# Mutating a nanobody against a HIT domain-containing protein

Our target is a bacterial HIT domain-containing protein: MTDCVFCRIIATELPADVVAEDDEFLAFRDVQPRAKTHVLIVPKLHVDNLDGWLASGGSSDRMLTFVTTIAAQEGVSGRYRLITNVGEDAGQTVPHLHWHVLAGPRLPGF

Our binder starts as this nanobody, numbered sequentially along the chain: QVQLVESGGRLVQTGGSLRLSCAASGDTSSSSYDGWFRQAPGKEREFVAAINRKGGRIYYADSVAGRFTISRDNAKNTVALQMNSLKPEDTAIYYCAAMRYVNGRWKADYWGQGTQVTVSS

Predicted starting complex, target first:
């Protein structure tokens, strides 16, 4: 818990540019944005990744609803990329489930 | 057009208390936080406290944590700073600000005019 940078942001131990939250989720801007819009969305519950989220019994409808709310708030409804990396081989560097909401005129290839 | 207007600065004795208020008008939606900076004589402006407009998250500078309390009244669009256990080191001009947390630091997008707080020995 205290080793996780996202848990520390959630617990207000570290500052972040928080743009929205509810009782289950937090949205904040990535410190090294890869696009004009780059928002990170995390559950407040610490789970390592999407597999862990499903094992915990969390509501994926609630999570994805929060994502689309953030996209609307950012003015990018219908024109964003949503990514979560599962595991180190897929590029996950923080072992706390997070989604990237990316939008802009020239998103990186995948 | 953004306008931030502070009030409440005055002279108080060490150990005393003081409440600052800031009324905001105009569109500050590009900044996620309201809060306060201060500038002591001969020093740069420094962050004091921030409160997130949506989630109510609160951050304090280490030098004021436990003594100052920031709050927001959404109906009145005002931000307050309750300052308790004041020390001479708290003497400064206090600025209301609309701000963001960017690159590891608090960055103000809009500033008020400032209100003087003087803490006497």
């Amino acid at each position: 818990m205290t080793d996780c940078v996202f848990c520390r942001i959630i617990a207000t131990e570290l500052p972040a540019d928080v743009v929205a939250e509810d009782d289950e989720f937090l949205a904040f801007r990535d410190v090294q944005p890869r696009a004009k819009t780059h928002v990170l969305i995390v559950p407040k519950l610490h789970v390592d990744n999407l597999d862990g989220w499903l094992a915990s019994g969390g509501s994926s409808d609630r999570m994805l609803t929060f994502v689309t709310t953030i996209a609307a708030q950012e003015g990018v409804s219908g024109r964003y990329r949503l990514i979560t990396n599962v595991g180190e081989d897929a590029g996950q560097t923080v072992p706390h489930l997070h989604w990237h909401v990316l939008a802009g005129p020239r998103l990186p290839g995948f | 057009q953004v306008q931030l207007v502070e009030s409440g600065g005055r002279l108080v004795q060490t150990g005393g208390s003081l409440r600052l208020s800031c009324a905001a008008s105009g569109d500050t939606s590009s900044s996620s936080y309201d809060g306060w900076f201060r500038q002591a004589p001969g020093k740069e402006r420094e962050f004091v406290a921030a409160i997130n407009r949506k989630g109510g998250r609160i951050y304090y500078a280490d030098s004021v944590a436990g003594r100052f309390t920031i709050s927001r009244d959404n109906a009145k669009n005002t931000v307050a700073l309750q300052m308790n256990s004041l020390k001479p080191e708290d003497t400064a001009i206090y600025y209301c600000a609309a701000m963001r947390y960017v690159n590891g630091r608090w960055k103000a997008d809009y500033w008020g005019q400032g209100t003087q707080v003087t803490v006497s020995s």

All the structures and effects that follow come from computation, and none from experiment.

## S32W, K54M and I58H

Together, S32W, K54M and I58H seem to diminish predicted affinity sharply. In our first template, the starting nanobody, Ser32 in CDR1 hydrogen-bonds to target Asp17, while Lys54 and Ile58 in CDR2 only graze the target. Tryptophan may be too bulky at 32, but the variant has no reliable pose in which to check.

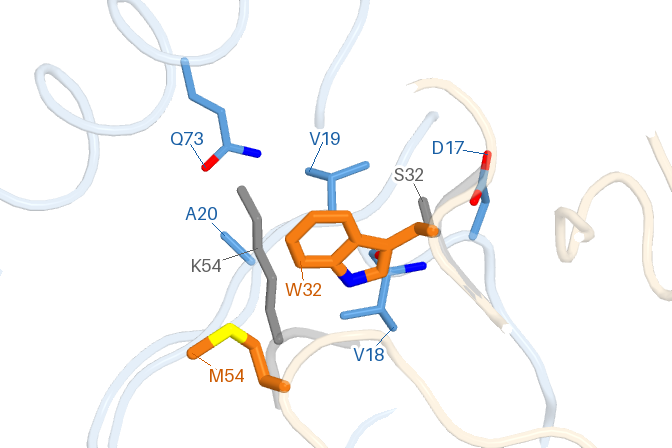
S32W and K54M, overlaid on the template's pose near target Asp17, Val19 and Gln73, with old side chains gray, new ones orange and target residues blue. Here and below, any dashes link polar atoms that lie close in one sampled model; some don't hold up in repeat predictions, and the text doesn't count them.

## N52P, Y59R and Y101R

The N52P, Y59R, Y101R variant is predicted to bind far less strongly. The template's Asn52 hydrogen-bonds to the backbone of target Val18, and both tyrosines rest against target Pro15. No convincing complex forms, perhaps because proline cannot donate that bond and arginines suit a nonpolar patch poorly.

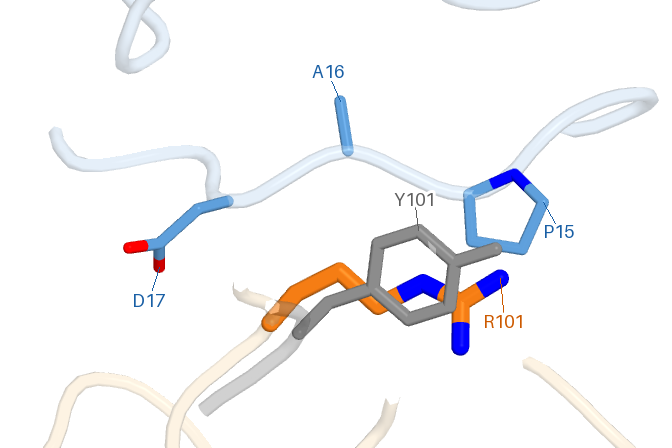
Y101R, overlaid on the template's pose beside target Pro15, Ala16 and Asp17.

## N52V, K54M and Y101W

N52V, K54M and Y101W: a much worse binder, by prediction. Valine lacks the hydrogen-bonding side chain of binder Asn52, and tryptophan enlarges the ring that meets target Pro15 and Ala16. With the pose uncertain, we cannot apportion the blame.

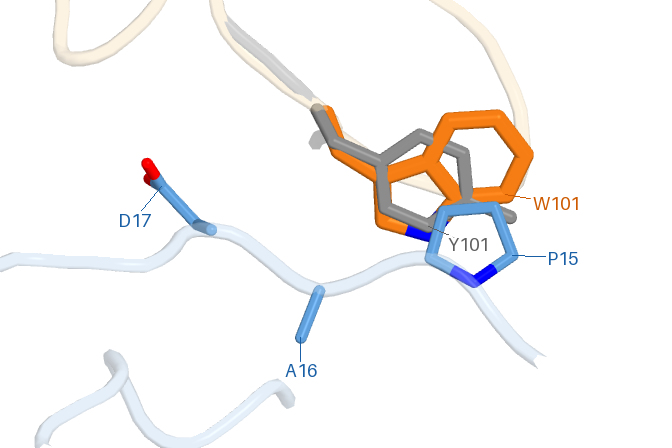
Y101W beside target Pro15, Ala16 and Asp17.

## G104Y

G104Y seems to enhance predicted affinity. Gly104, in CDR3, has no lasting contact with the target, whereas tyrosine lies against target Val31 and Gln32. The binder's Tyr33 and Tyr101 also settle onto target Asp17, and Tyr101 reaches target Val31. The ring plausibly buries more surface and steadies the loop. This variant becomes our template.

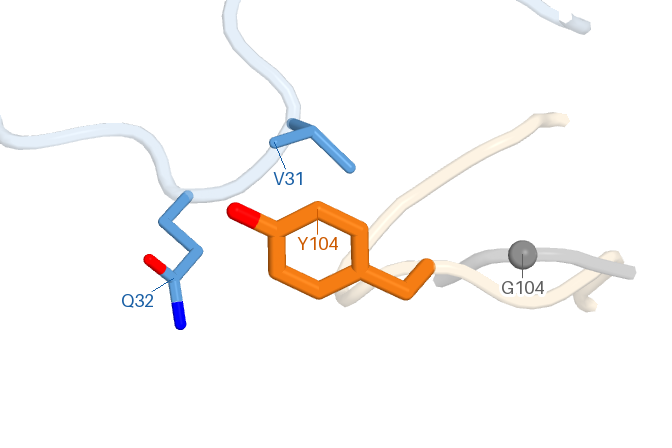
G104Y with target Val31 and Gln32.

## S32K

The S32K variant is expected to bind much less strongly. It gives up serine's hydrogen bond to target Asp17, and although lysine could in principle pair with that acid, no dependable pose emerges. An opposite charge nearby is apparently not enough.

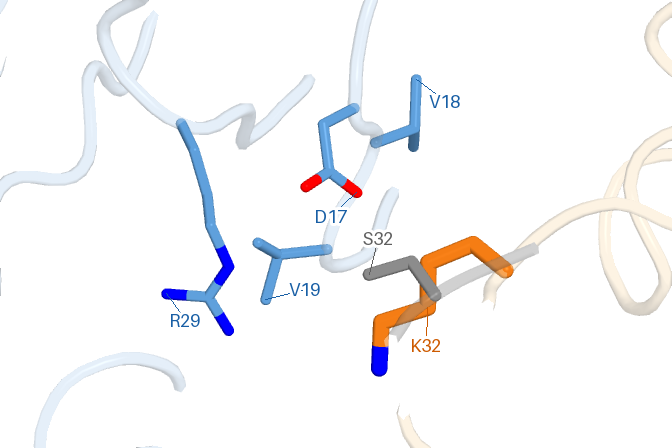
S32K near target Asp17, Val18, Val19 and Arg29.

## N103D

N103D: a better binder in the model. Before and after, this CDR3 residue makes the same backbone-to-backbone hydrogen bond with target Val31, so the contacts do not explain the gain. Asp103 joins Tyr104 in the template.

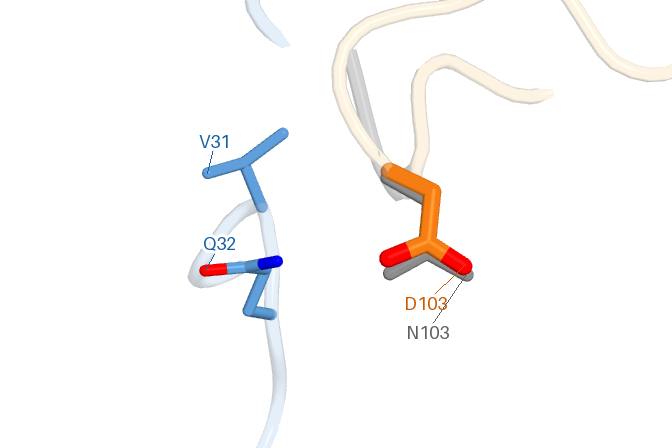
N103D beside target Val31 and Gln32.

## S32K, G56T and Y101V

S32K, G56T and Y101V together seem to diminish computed affinity. The binder's Lys32 forms a salt bridge with target Asp17, but sits near the like charge of target Arg29. Its Thr56 merely brushes target Glu21, and its Val101 keeps target Pro15 and Ala16 while releasing Asp17 and Val31.

Elsewhere, binder Tyr104 gains target Ile9 and Leu14, while binder Asn52 loses its bond to target Val18. An asparagine left without its partner may be part of the cost.

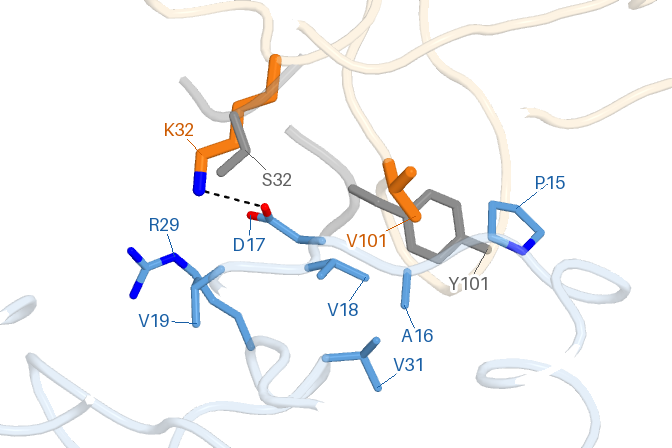
Y101V and S32K among target Pro15, Ala16, Asp17, Arg29 and Val31.

## N52D, K54G and Y59F

The N52D, K54G, Y59F variant is predicted to bind far less strongly. The binder's Phe59 preserves tyrosine's packing against target Thr12, Leu14 and Pro15, and Gly54 sacrifices only a glancing contact. But Asp52 loses the bond to target Val18, and binder Arg57 loses hydrogen bonds to target Ile10 and Thr12. Aspartate, a poor partner for a backbone carbonyl, is a plausible but unproven culprit.

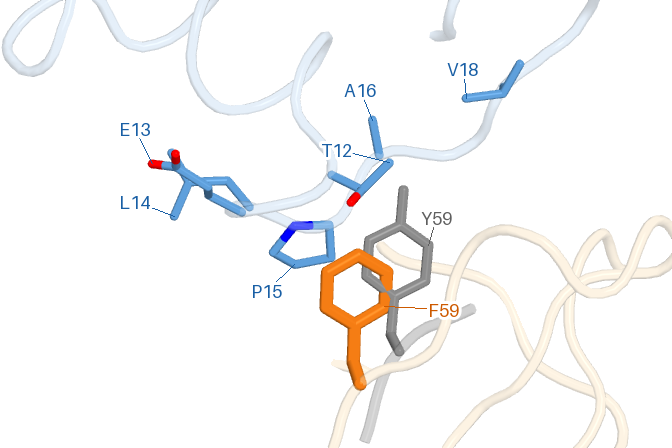
Y59F against target Thr12, Leu14 and Pro15.

## S32K with Asp103 in place

On the current template, S32K seems to diminish predicted affinity greatly. The serine's bond to target Asp17 disappears, no salt bridge replaces it, and the lysine lies near target Arg29. That suggests repulsion without compensation.

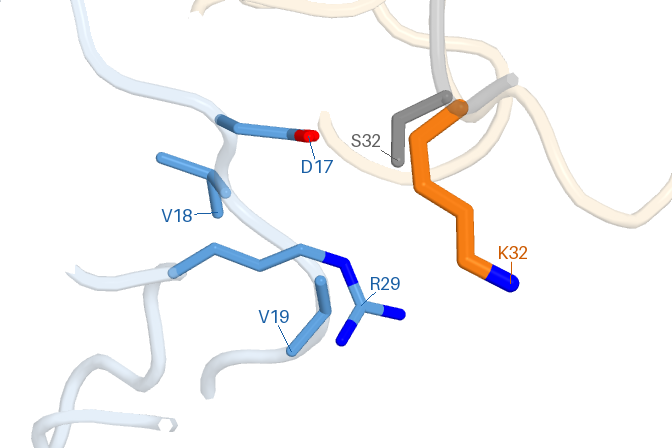
S32K with target Asp17 and Arg29.

## Y33P, N52I and Y101I

Y33P, N52I and Y101I: a far worse predicted binder. The template's Tyr33 hydrogen-bonds to the target backbone at Ala16 and Val18, and its Asn52 at Val18. Neither replacement side chain can do that, and the binder also loses the ring at 101. These combined losses may be why no trustworthy pose appears.

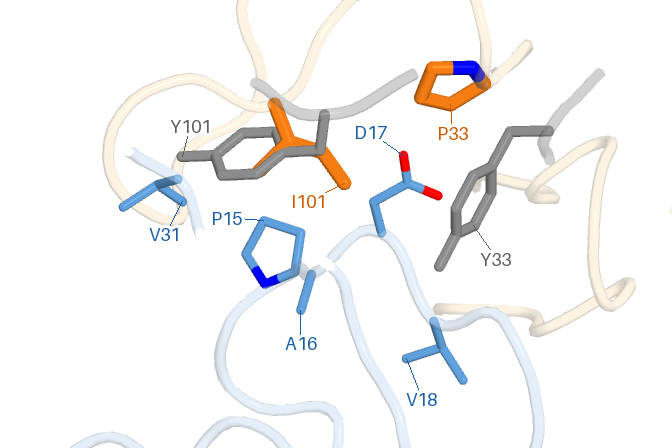
Y101I and Y33P near target Pro15 through Val18, and Val31.

## S32T, I58M and Y101H

The S32T, I58M, Y101H variant is expected to bind much less strongly. Threonine adds a methyl group beside target Asp17, methionine alters a marginal contact, and histidine offers a smaller, more polar ring to target Pro15, Ala16, Asp17 and Val31. The nanobody cannot be placed reliably, so the cause stays open.

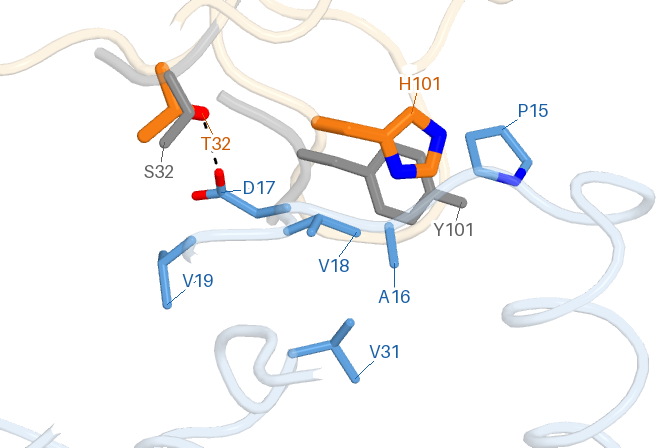
Y101H and S32T around target Pro15, Ala16, Asp17 and Val31.

## Y33W, N52D and D103Y

Y33W, N52D and D103Y: a much worse binder, as modelled. All three template residues hydrogen-bond to the target backbone, 33 and 52 around Val18 and 103 at Val31. Such bonds need precise geometry, which changes in bulk and charge could upset, though we have no credible pose to inspect.

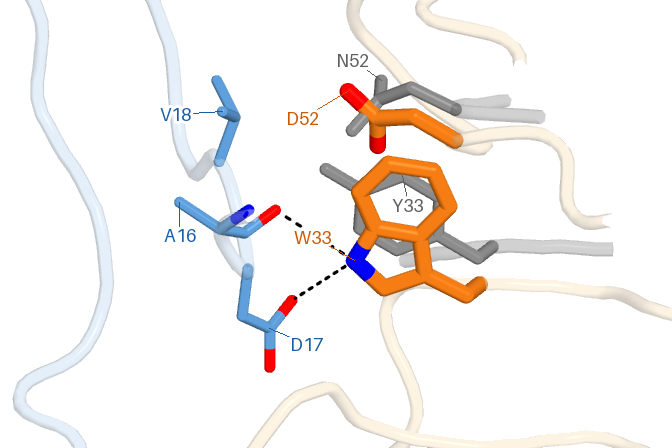
Y33W and N52D beside target Ala16, Asp17 and Val18.

## Y101V

Y101V seems to diminish predicted affinity. Valine still covers target Pro15 and Ala16, but falls short of Asp17 and Val31. Binder Asp103 loses its backbone bond to target Val31, and binder Tyr104 trades target Gln32 for Val5 and Ile9. CDR3 appears to shift without recovering what it loses.

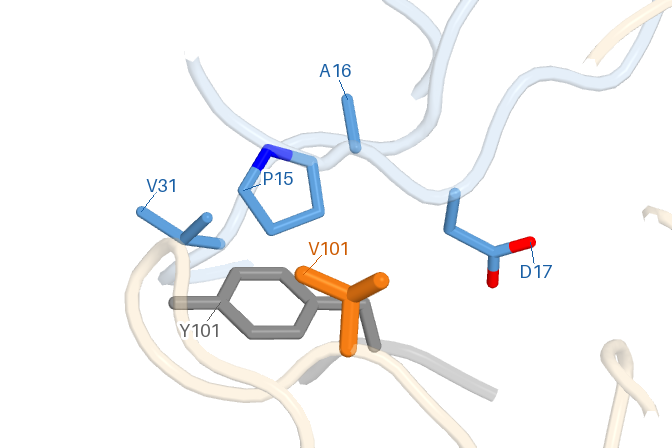
Y101V with target Pro15, Ala16, Asp17 and Val31.

## S32K, N52L and Y101V

The S32K, N52L, Y101V variant is predicted to bind more strongly. The binder's Leu52 packs against target Val18 in place of asparagine's hydrogen bond. Its Lys32 now bonds to that valine's backbone and forms a salt bridge with target Asp17, although target Arg29 remains close. With Val101 on target Pro15 and Ala16, binder Tyr104 exchanges target Gln32 for Ile9 and Leu14, and binder Asp103 loses its backbone bond.

Remember that S32K and Y101V each hurt alone, and hurt together alongside G56T. Leucine may supply nonpolar packing while freeing the target backbone for lysine, but N52L is never tested alone, so the credit belongs to the combination. All three mutations enter the template.

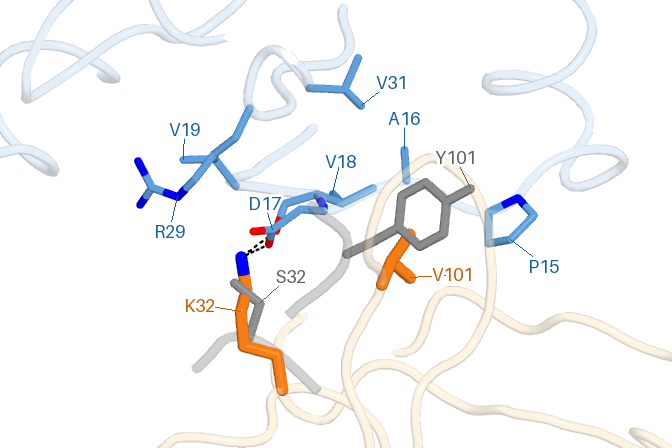
Y101V and S32K near target Pro15, Ala16, Asp17, Val18 and Arg29.

## R57Y

R57Y: a far worse binder, by prediction. Arg57, in CDR2, hydrogen-bonds to the target backbone at Ile9 and Ile10 and forms a salt bridge with target Glu21. Tyrosine still packs in this area but makes none of those polar links, and binder Lys32 loses its bond to target Val18. Filling the space is apparently insufficient.

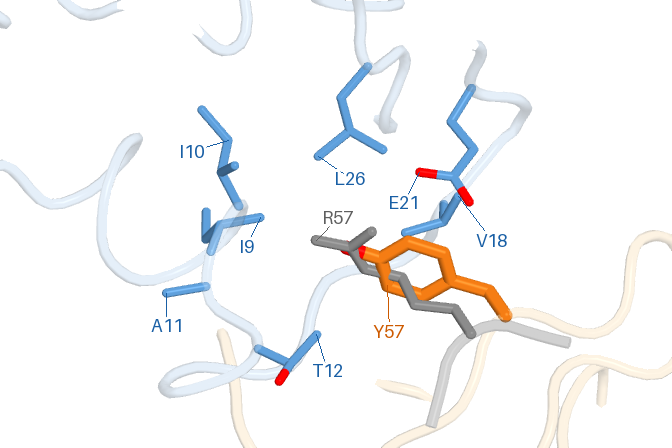
R57Y among target Ile9, Ile10, Thr12, Val18, Glu21 and Leu26.

## W106L

W106L seems to diminish computed affinity steeply. Both side chains touch target Pro15 from CDR3, yet binder Lys32 loses its links to target Asp17 and Val18, and new CDR2 contacts do not compensate. The broad tryptophan ring may help set the angle of the whole nanobody.

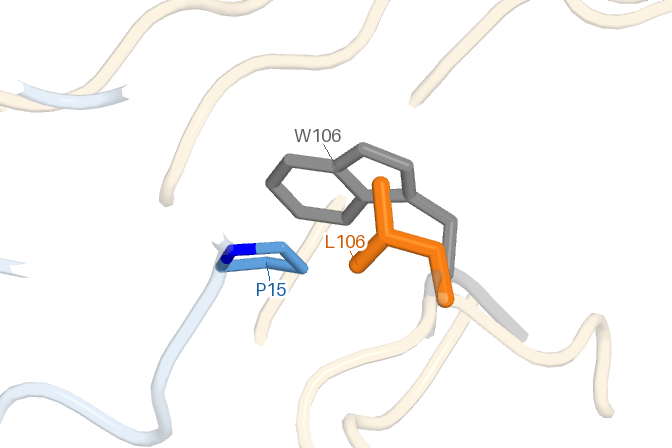
W106L against target Pro15.

## Y59V

The Y59V variant is predicted to bind much less strongly. Tyr59, in CDR2, spans target Thr12 and Pro15, while valine reaches only Thr12. Binder Lys32 also loses its bond to target Val18, and binder Arg57 its packing against target Ile10. The ring's reach probably supports these other contacts.

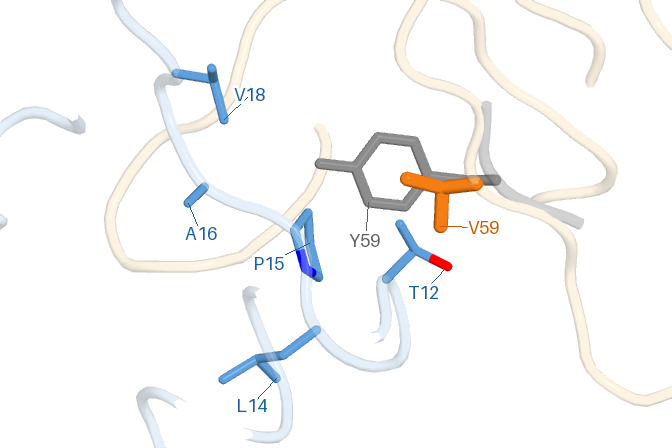
Y59V near target Thr12, Leu14 and Pro15.

## The design with S32K, N52L, Y101V, N103D and G104Y

Our best design carries these five mutations and is predicted, with a well-defined interface, to bind far better than the starting nanobody: QVQLVESGGRLVQTGGSLRLSCAASGDTSSSKYDGWFRQAPGKEREFVAAILRKGGRIYYADSVAGRFTISRDNAKNTVALQMNSLKPEDTAIYYCAAMRVVDYRWKADYWGQGTQVTVSS

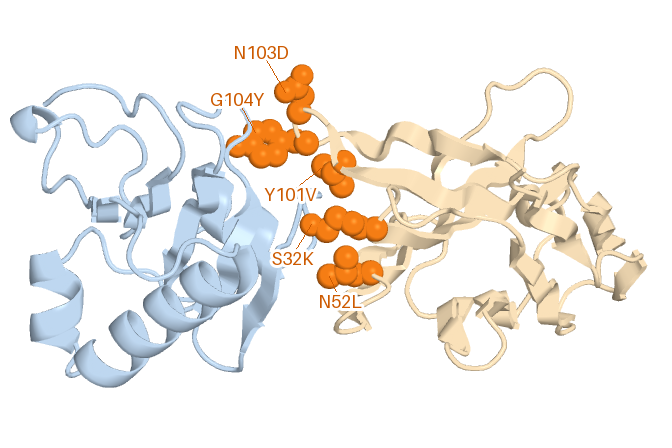
The final complex, with the target pale blue, the binder pale orange and the side chains changed from the start as orange spheres.

So what does this target want? The predictions favor a binder that hydrogen-bonds to its exposed backbone and covers the nonpolar surface alongside. The binder's Arg57 engages the target backbone at Ile9 and Ile10 and pairs with target Glu21, while its Tyr33 bonds to target Ala16. Aromatic rings are favored at binder positions 59 and 106, against target Pro15, and at 104, across target Ile9, Leu14 and Val31.

The binder's positive Lys32, nonpolar Leu52 and compact Val101 are favored as a set, and aspartate is preferred to asparagine at 103 for reasons we cannot see.

The predictions argue against trading Arg57 for a neutral ring, replacing the rings at 59 or 106 with smaller aliphatic side chains, and introducing S32K or Y101V alone. Aspartate at 52 also looks risky, though we only see it alongside other mutations.